# Antibody Fv variants against the flagellar protein FlbD

Target, bacterial FlbD: MIPVTDLHEKQKYVNAEMIEQVEMTPDTQILLTTGHRVYVKEAPEEVARLVIEYRREVLRPGYNADSEEGRS

Starting Fv: VH: EVQLVQSGGGLVKPGGSLRLSCAASGIDLSKDFMSWVRQAPGKGLEWVSVITISDRTAYADSVKGRFTISRDNSKNTLYLQMNSLRAEDTAVYYCARFAIDDDDTFFFDYWGQGTLVTVSS VL: DIQMTQSPSSLSASVGDRVTITCRASQSFSYNFNWYQQKPGKAPKLLIYAVSRLQSGVPSRFSGSGSETEFTLTISSLHPDDFATYYCQQNYSGMRSTFGQGTKVEIK

Structure prediction before any mutation:
């Protein structure tokens, strides 16, 4: 999940694995693989950065799908 | 009560210019998306332009480079500057609020009364 | 841009008739599809947004359905006030809208 800001200034989370494409027409829209479009205030470049950050955290050494927050 | 009151239309020769105005009351234009939609005599509706809350704009290909949407937040008024007018621009021009719901669905919920622009020799 | 084609272009009907208007899209999409009513000399009026959601103040005899490439407006029992032209509209590809060419509903 990545955090984004909707056009009414409310935060929401988007499933990064469901993002098909991101474009600006004229505001940033995220096309999901479901066909739904999510409009956000972040620039396409910032959405891309958030996805890269998400992938880094998921793949970071010490990440374990069976444990939350690395409790030990 | 929301009202969109339009002015600025008329007869103009090809190549001329006009500025349309749309004065709003009951809503704050600085917090809304606004559009122009036109209707040629006896024809259907055609989207012309949109301006976002952040002042980003988009235009139909038929008017890009000739028309400019803008707003003056101190007057709560939307404008359409139309330059290099052509006969095919003859239409009734509507301003409309382009509302967005919580599911990111856009629709035109409030409309002005329409302003006729006639481009003729 | 997504092209919207309405059918029929016009129809004649009597009060009490069930009326169905169809709008077909050149590309498949969901969600961002609306219906408007327009009477001569007046601005359009929103009837239905998001395919099937009835705008406040619109009578329940109006309903919308559809998905992907085919969307339908239905008037279950036509009233004298419903003789008008109806337009479908999409804005799926961002804030760039396209409208169908319109369907005129006339008294028989």
């Amino acid at each position: 999940m990545i955090p984004v800001t909707d056009l009414h200034e409310k935060q929401k989370y988007v499933n990064a694995e469901m993002i098909e494409q991101v474009e600006m027409t004229p505001d940033t829209q995220i096309l999901l693989t479901t066909g739904h479009r999510v409009y956000v205030k972040e620039a396409p470049e910032e959405v891309a950065r958030l996805v890269i950050e998400y992938r880094r955290e998921v793949l970071r050494p010490g990440y374990n799908a069976d444990s939350e927050e690395g409790r030990s | 009560e929301v009202q969109l009151v339009q002015s600025g239309g008329g007869l103009v020769k090809p190549g001329g210019s006009l500025r349309l105005s749309c004065a709003a009351s009951g809503i704050d234009l600085s917090k809304d998306f606004m559009s122009w939609v036109r209707q040629a005599p006896g024809k259907g509706l055609e989207w012309v332009s949109v301006i976002t809350i952040s002042d980003r704009t988009a235009y139909a290909d038929s008017v890009k480079g000739r028309f400019t949407i803008s707003r003056d937040n101190s007057k709560n008024t939307l404008y359409l500057q139309m330059n290099s007018l052509r006969a095919e621009d003859t239409a009734v021009y509507y301003c409309a609020r382009f509302a967005i719901d919580d599911d990111d669905t856009f629709f035109f919920d409030y409309w002005g009364q329409g302003t006729l622009v006639t481009v003729s020799s | 841009d997504i092209q919207m084609t309405q059918s029929p272009s016009s129809l004649s009907a009597s009060v009490g008739d069930r009326v169905t208007i169809t709008c077909r899209a050149s590309q498949s999409f969901s969600y961002n599809f609306n219906w408007y009513q327009q009477k001569p000399g007046k601005a359009p009026k929103l009837l239905i947004y998001a395919v099937s959601r009835l705008q406040s103040g619109v009578p329940s005899r109006f309903s919308g359905s559809g998905s992907e490439t085919e969307f339908t407006l239905t008037i279950s029992s036509l009233h004298p006030d419903d003789f008008a032209t109806y337009y479908c509209q999409q804005n799926y590809s961002g804030m760039r809208s396209t409208f169908g060419q319109g369907t005129k509903v006339e008294i028989k």

The site comprises strand residues, including K12, E23, M24 and G35 to Y39, and loop residues, including L7, H8 and T25 to D27. Binder residues are marked VH or VL and numbered sequentially along each chain; unmarked residues belong to the target. All structures and binding outcomes here are computational predictions, not assay results. Each round is compared with the reference, the best design so far.

## CDR-H3 and CDR-L3 along the G35–Y39 strand

Round 1 tests VH A58N/D104S. VH A58 packs on P26, while VH D104 forms a salt bridge with K12 and lies against V38 and Y39. Under this pair, predicted affinity holds steady. The asparagine only grazes P26. The serine hydrogen-bonds to the Y39 backbone and VH D102 gains a backbone hydrogen bond to K12, perhaps offsetting the lost bridge. The reference is unchanged.

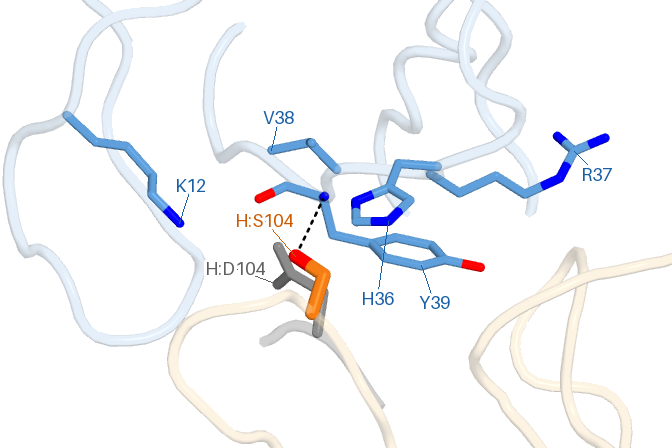
VH D104S near K12 and H36 to Y39, with the old side chain gray, the new one orange and target residues blue. Throughout, dashed lines are the polar contacts of just the one model drawn; the text follows the consensus of the predictions, so the two can differ.

Round 2 tests VL Y92D. The tyrosine packs on G35 and R37, hydrogen-bonds to the G35 backbone and bonds to R37 through its own backbone. The mutation is modelled as neutral for binding and is not kept. Only the backbone bond survives, though new contacts elsewhere, including VH T52 to D27, may compensate.

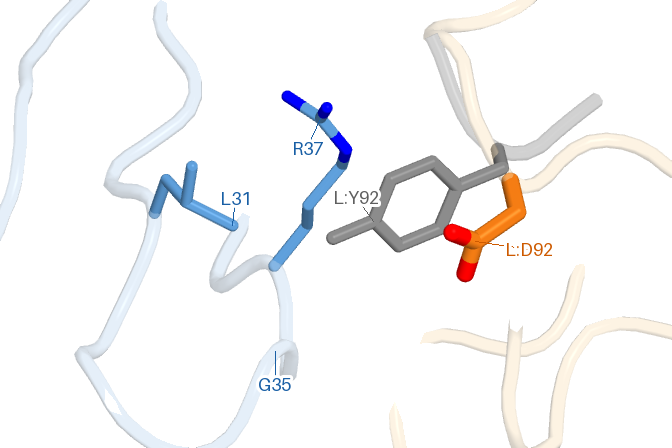
VL Y92D near L31, G35 and R37.

Round 3 replaces the same tyrosine in VL Y92N. The predicted complex stays about as stable as before, and the reference stands. The backbone bond to R37 again persists, suggesting that the ring is dispensable here when a small polar residue takes its place.

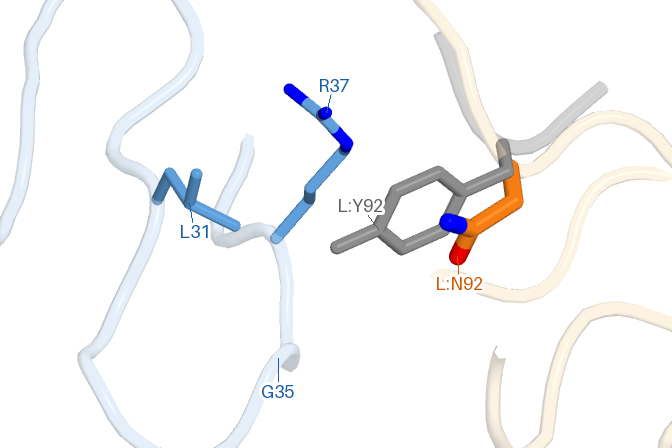
VL Y92N near L31, G35 and R37.

Round 4 tests VH F106M, where the phenylalanine rests on Y39. Under this mutation, computed affinity barely moves, and phenylalanine stays. Methionine also packs on Y39, so the contact probably needs a hydrophobic group without requiring a ring.

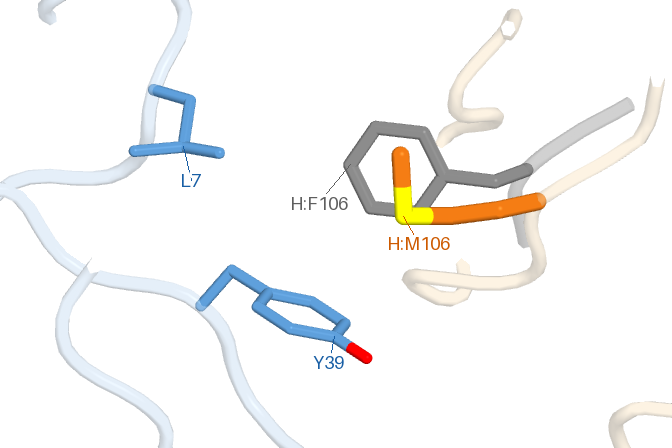
VH F106M near L7 and Y39.

Round 5 tests VH I100L, at a residue that brushes L7 and H8. The swap is predicted to make little difference and is set aside. The leucine cannot be placed reliably, so contacts offer no explanation.

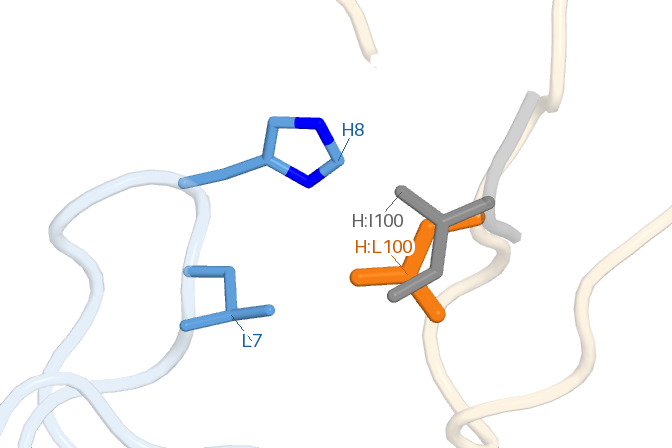
VH I100L near L7 and H8.

Round 6 tests VL G94R. The glycine contributes a backbone hydrogen bond to Y39. Owing to this mutation, the modelled complex strengthens, and the variant becomes the reference. Arginine forms a salt bridge with E23 and packs on T25, while VH D104 gains a hydrogen bond to H36. The long, positive side chain probably helps by reaching an acid that glycine cannot.

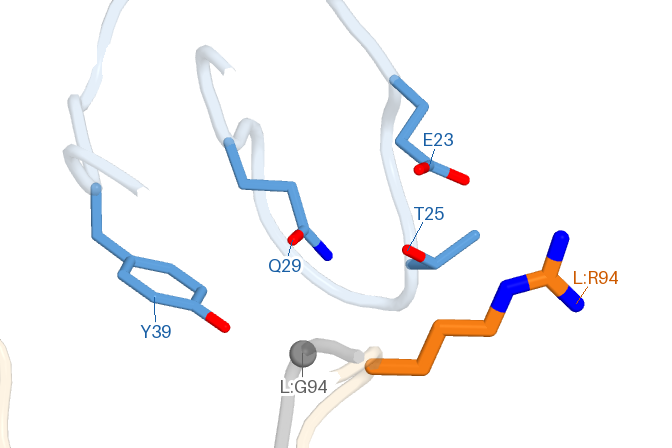
VL G94R near E23, T25, Q29 and Y39.

Round 7 tests VH D104S alone. The aspartate now hydrogen-bonds to H36 and the Y39 backbone and packs along R37 to Y39. Under this mutation, predicted affinity goes down, so aspartate remains. The serine's position is uncertain. The contrast with round 1 suggests that the cost depends on context, perhaps on the H36 bond acquired since.

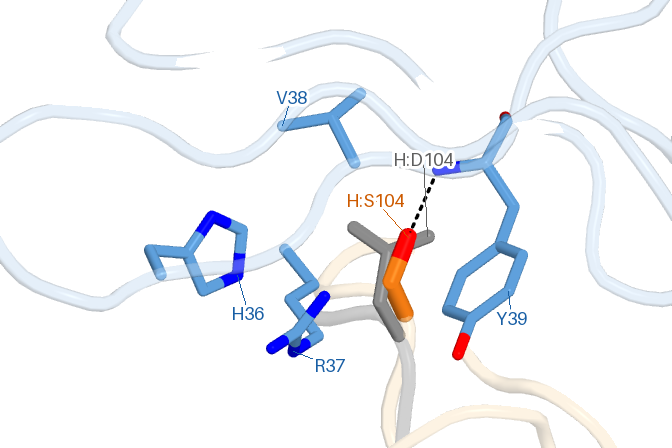
VH D104S near H36 to Y39.

## CDR-H2 and the P26–D27 loop

Round 8 tests VH T52I/R56K/I100P. VH T52 packs on P26 and D27 and hydrogen-bonds to the latter, VH R56 lies on M24 and P26, and VH I100 touches H8. The set is a large predicted loss for binding and is discarded. None of the new residues is placed with confidence. Removing the threonine hydroxyl or constraining CDR-H3 with proline could each contribute.

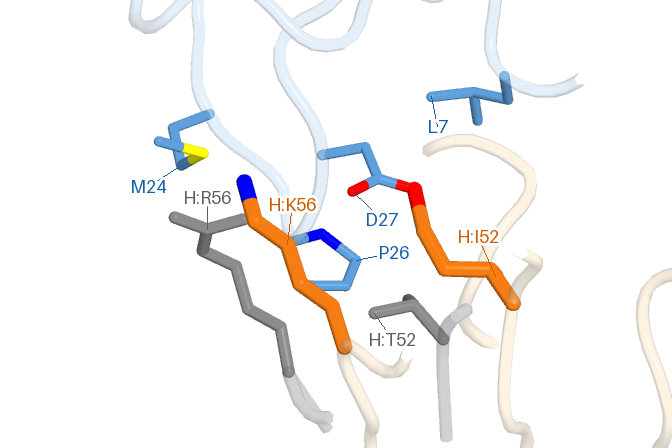
VH T52I/R56K near L7, M24, P26 and D27.

Round 9 combines VH T52F/S54T with VL Y31F. VH T52 bonds to D27, which VH S54 grazes; VL Y31 packs on H36 and hydrogen-bonds to the R37 backbone. With these changes the modelled complex weakens, and the reference stands. The new positions are unresolved, but both phenylalanines remove a hydroxyl, which may cost hydrogen bonds.

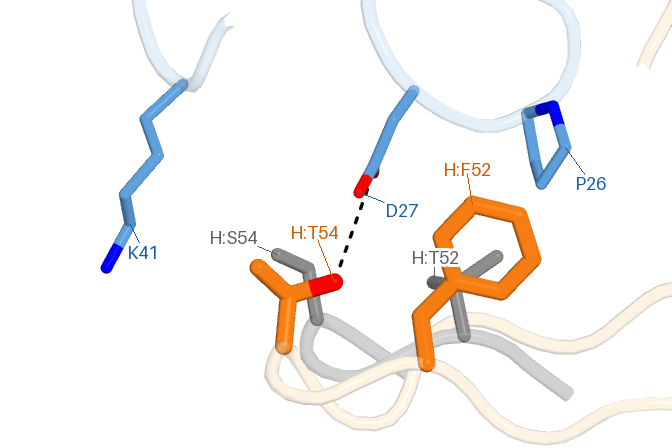
VH T52F/S54T near P26, D27 and K41.

Round 10 tests VH T52N/R56F, replacing residues that together cover M24, P26 and D27. Under this pair, predicted affinity falls steeply, and neither is kept. No dependable pose emerges for either. The loop may prefer a smaller residue at VH 52, arginine at VH 56, or both.

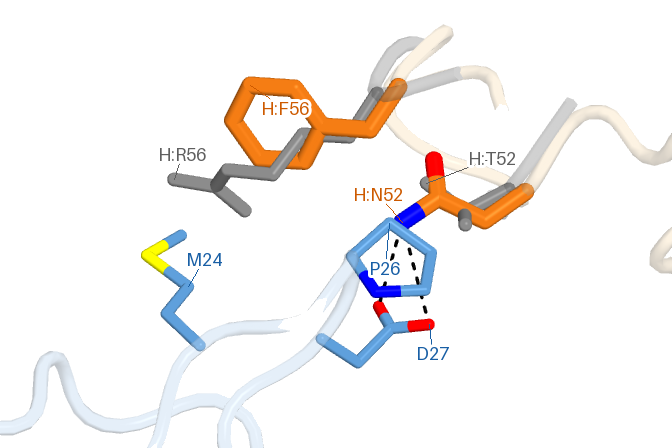
VH T52N/R56F near M24, P26 and D27.

Round 11 tests VH T52S/I53M/F106L. VH T52 contacts P26 and D27, VH I53 skims L7 and K41, and VH F106 packs on Y39. The combination is a predicted gain for binding and becomes the reference. Serine keeps the D27 hydrogen bond, VH S54 adds another, methionine packs on L7, and leucine still covers Y39. Hydroxyls beside the carboxylate and closer hydrophobic contact with L7 are plausible causes, although no single mutation can be credited.

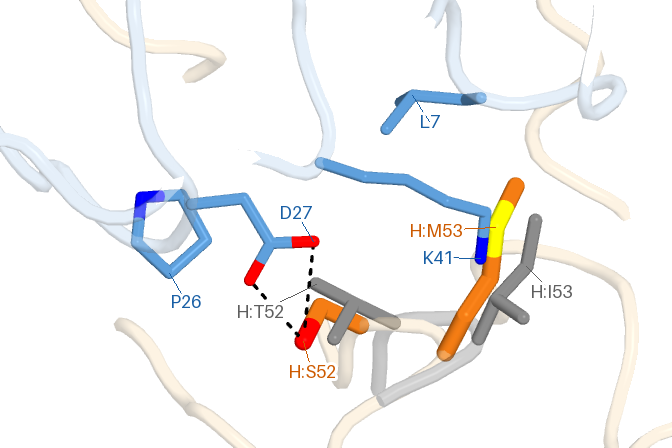
VH T52S/I53M near L7, P26, D27 and K41.

## Contacts around H36 and L7

Round 12 tests VH D28T/D104S/T105I. Only VH D104 makes steady contact, bridging to K12, bonding to H36 and lying along V38 and Y39. Owing to these mutations, the computed complex weakens, and they are dropped. Serine retains the V38 and Y39 contacts but loses K12 and H36, and VL Y31 loses its R37 bond. The other replacements make no lasting contact. Together with round 7, this points to the missing carboxylate.

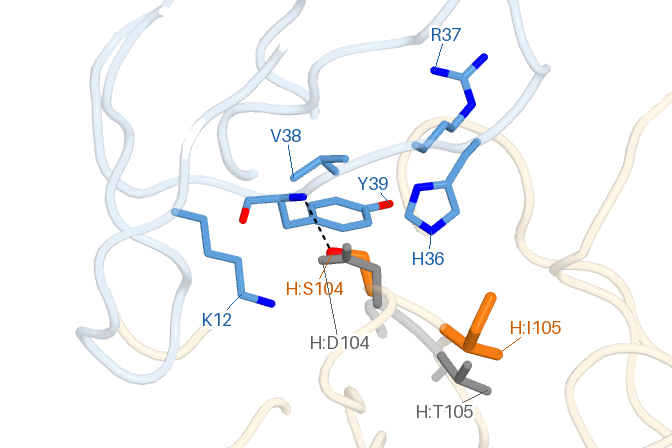
VH D104S/T105I near K12 and H36 to Y39.

Round 13 tests VL Y31T, at the tyrosine that packs on H36 and bonds to the R37 backbone. Under this mutation, expected affinity declines, so tyrosine stays. Threonine makes no stable contact and is probably too short to deliver its hydroxyl to the strand.

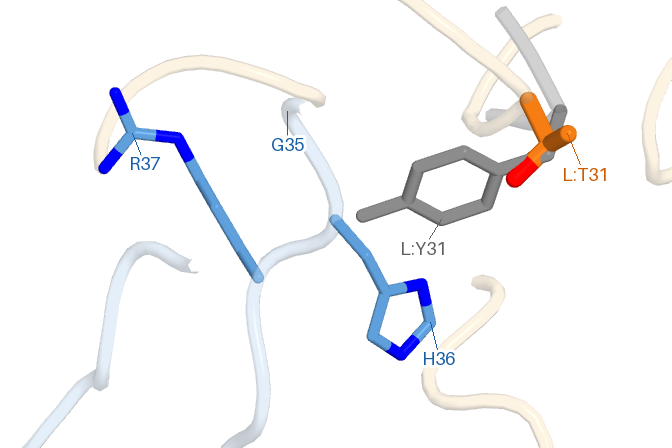
VL Y31T near G35, H36 and R37.

Round 14 tests VH F33L/A58N. VH F33 packs on L7, and VH A58 now has no steady partner. The pair is modelled as a gain for binding and is carried forward. Leucine only brushes L7 and asparagine only brushes P26, so the contacts do not explain the improvement.

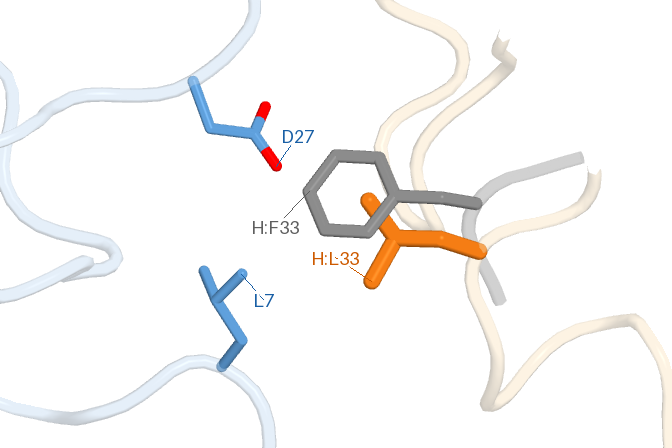
VH F33L near L7 and D27.

Round 15 tests VH F98L, at a residue without steady target contact. With this mutation the predicted complex strengthens, giving a new reference. Leucine also stays clear of the target, so the effect is probably indirect. VL S93 now packs on R37 and VL R94 gains a backbone bond to Y39, while VH D104 loses its Y39 packing and VL Y92 its backbone bond to R37.

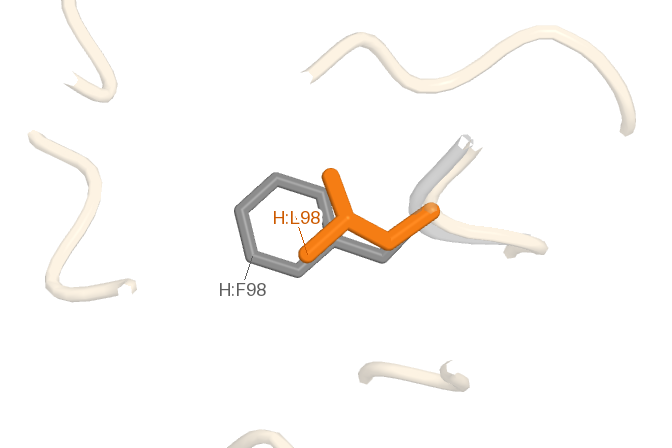
VH F98L, with no target residue close enough to be drawn.

Round 16 combines VH S54I with VL Y92R. The serine hydrogen-bonds to D27, and the tyrosine lies on G35 and R37, bonding to the G35 backbone. Under this pair, computed affinity drops sharply, and the reference stands. Isoleucine merely grazes M24 and D27, arginine grazes Y39, and VL R94 loses its Y39 bond. The missing hydroxyl and a positive charge near R37 are both possible causes.

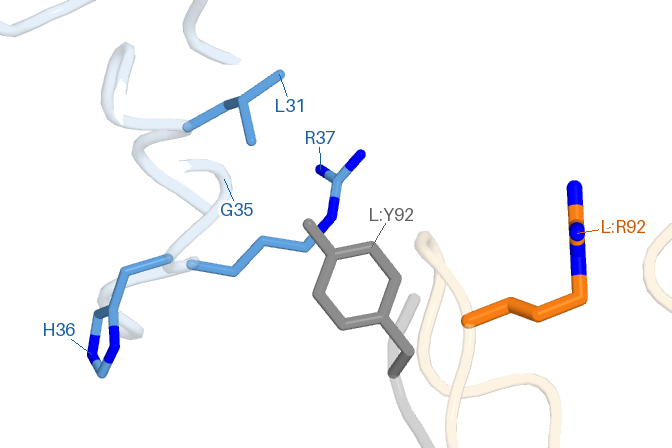
VL Y92R near L31 and G35 to R37.

Round 17 tests VH D104I. The aspartate bridges to K12, bonds to H36 and the Y39 backbone, and packs on R37 and V38. The mutation is a large predicted loss for binding and is not kept. Isoleucine has no reliable pose. It likely fares worse than serine because its side chain offers neither charge nor hydrogen bonding.

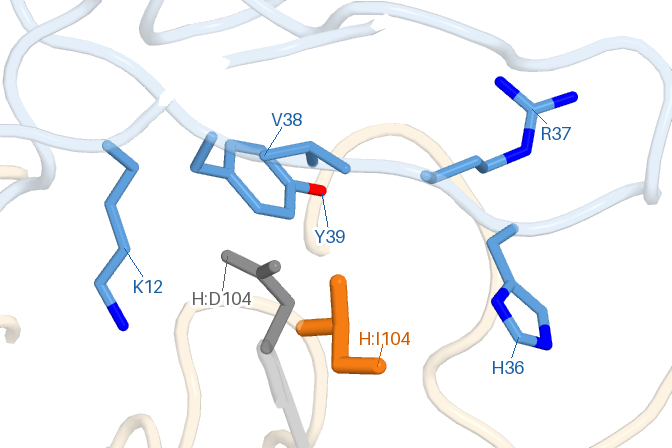
VH D104I near K12 and H36 to Y39.

## The interface as a whole

The best design, from round 15, carries VH F33L/T52S/I53M/A58N/F98L/F106L and VL G94R. It is predicted to bind far better than the starting Fv, with moderate confidence in the modelled interface.

Its sequence: VH: EVQLVQSGGGLVKPGGSLRLSCAASGIDLSKDLMSWVRQAPGKGLEWVSVISMSDRTNYADSVKGRFTISRDNSKNTLYLQMNSLRAEDTAVYYCARLAIDDDDTLFFDYWGQGTLVTVSS VL: DIQMTQSPSSLSASVGDRVTITCRASQSFSYNFNWYQQKPGKAPKLLIYAVSRLQSGVPSRFSGSGSETEFTLTISSLHPDDFATYYCQQNYSRMRSTFGQGTKVEIK

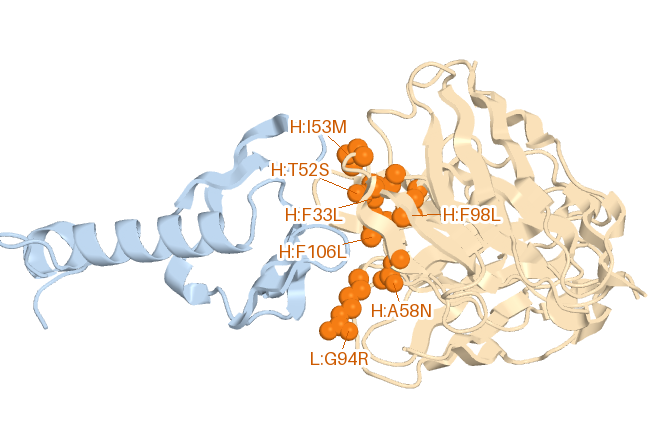
The final complex, with the target pale blue, the binder pale orange and side chains that differ from the start as orange spheres.

The predictions favor complementary charge at two positions: aspartate at VH 104, facing K12 and H36, and arginine at VL 94, facing E23. Along the strand, they favor tyrosine at VL 31 for H36 and the R37 backbone, and a hydrophobic residue, not necessarily aromatic, at VH 106 for Y39. VL 92 tolerates small polar or acidic replacements, and leucine is preferred to phenylalanine at VH 98, away from direct contact.

On evidence from combined mutations, the loops appear to suit small hydroxyl residues at VH 52 and 54 beside D27, arginine at VH 56 over M24 and P26, and methionine at VH 53 against L7. The predictions argue against a hydrophobic residue at VH 104 or a short one at VL 31 and, less certainly, against bulk at VH 52 and 54 or positive charge at VL 92.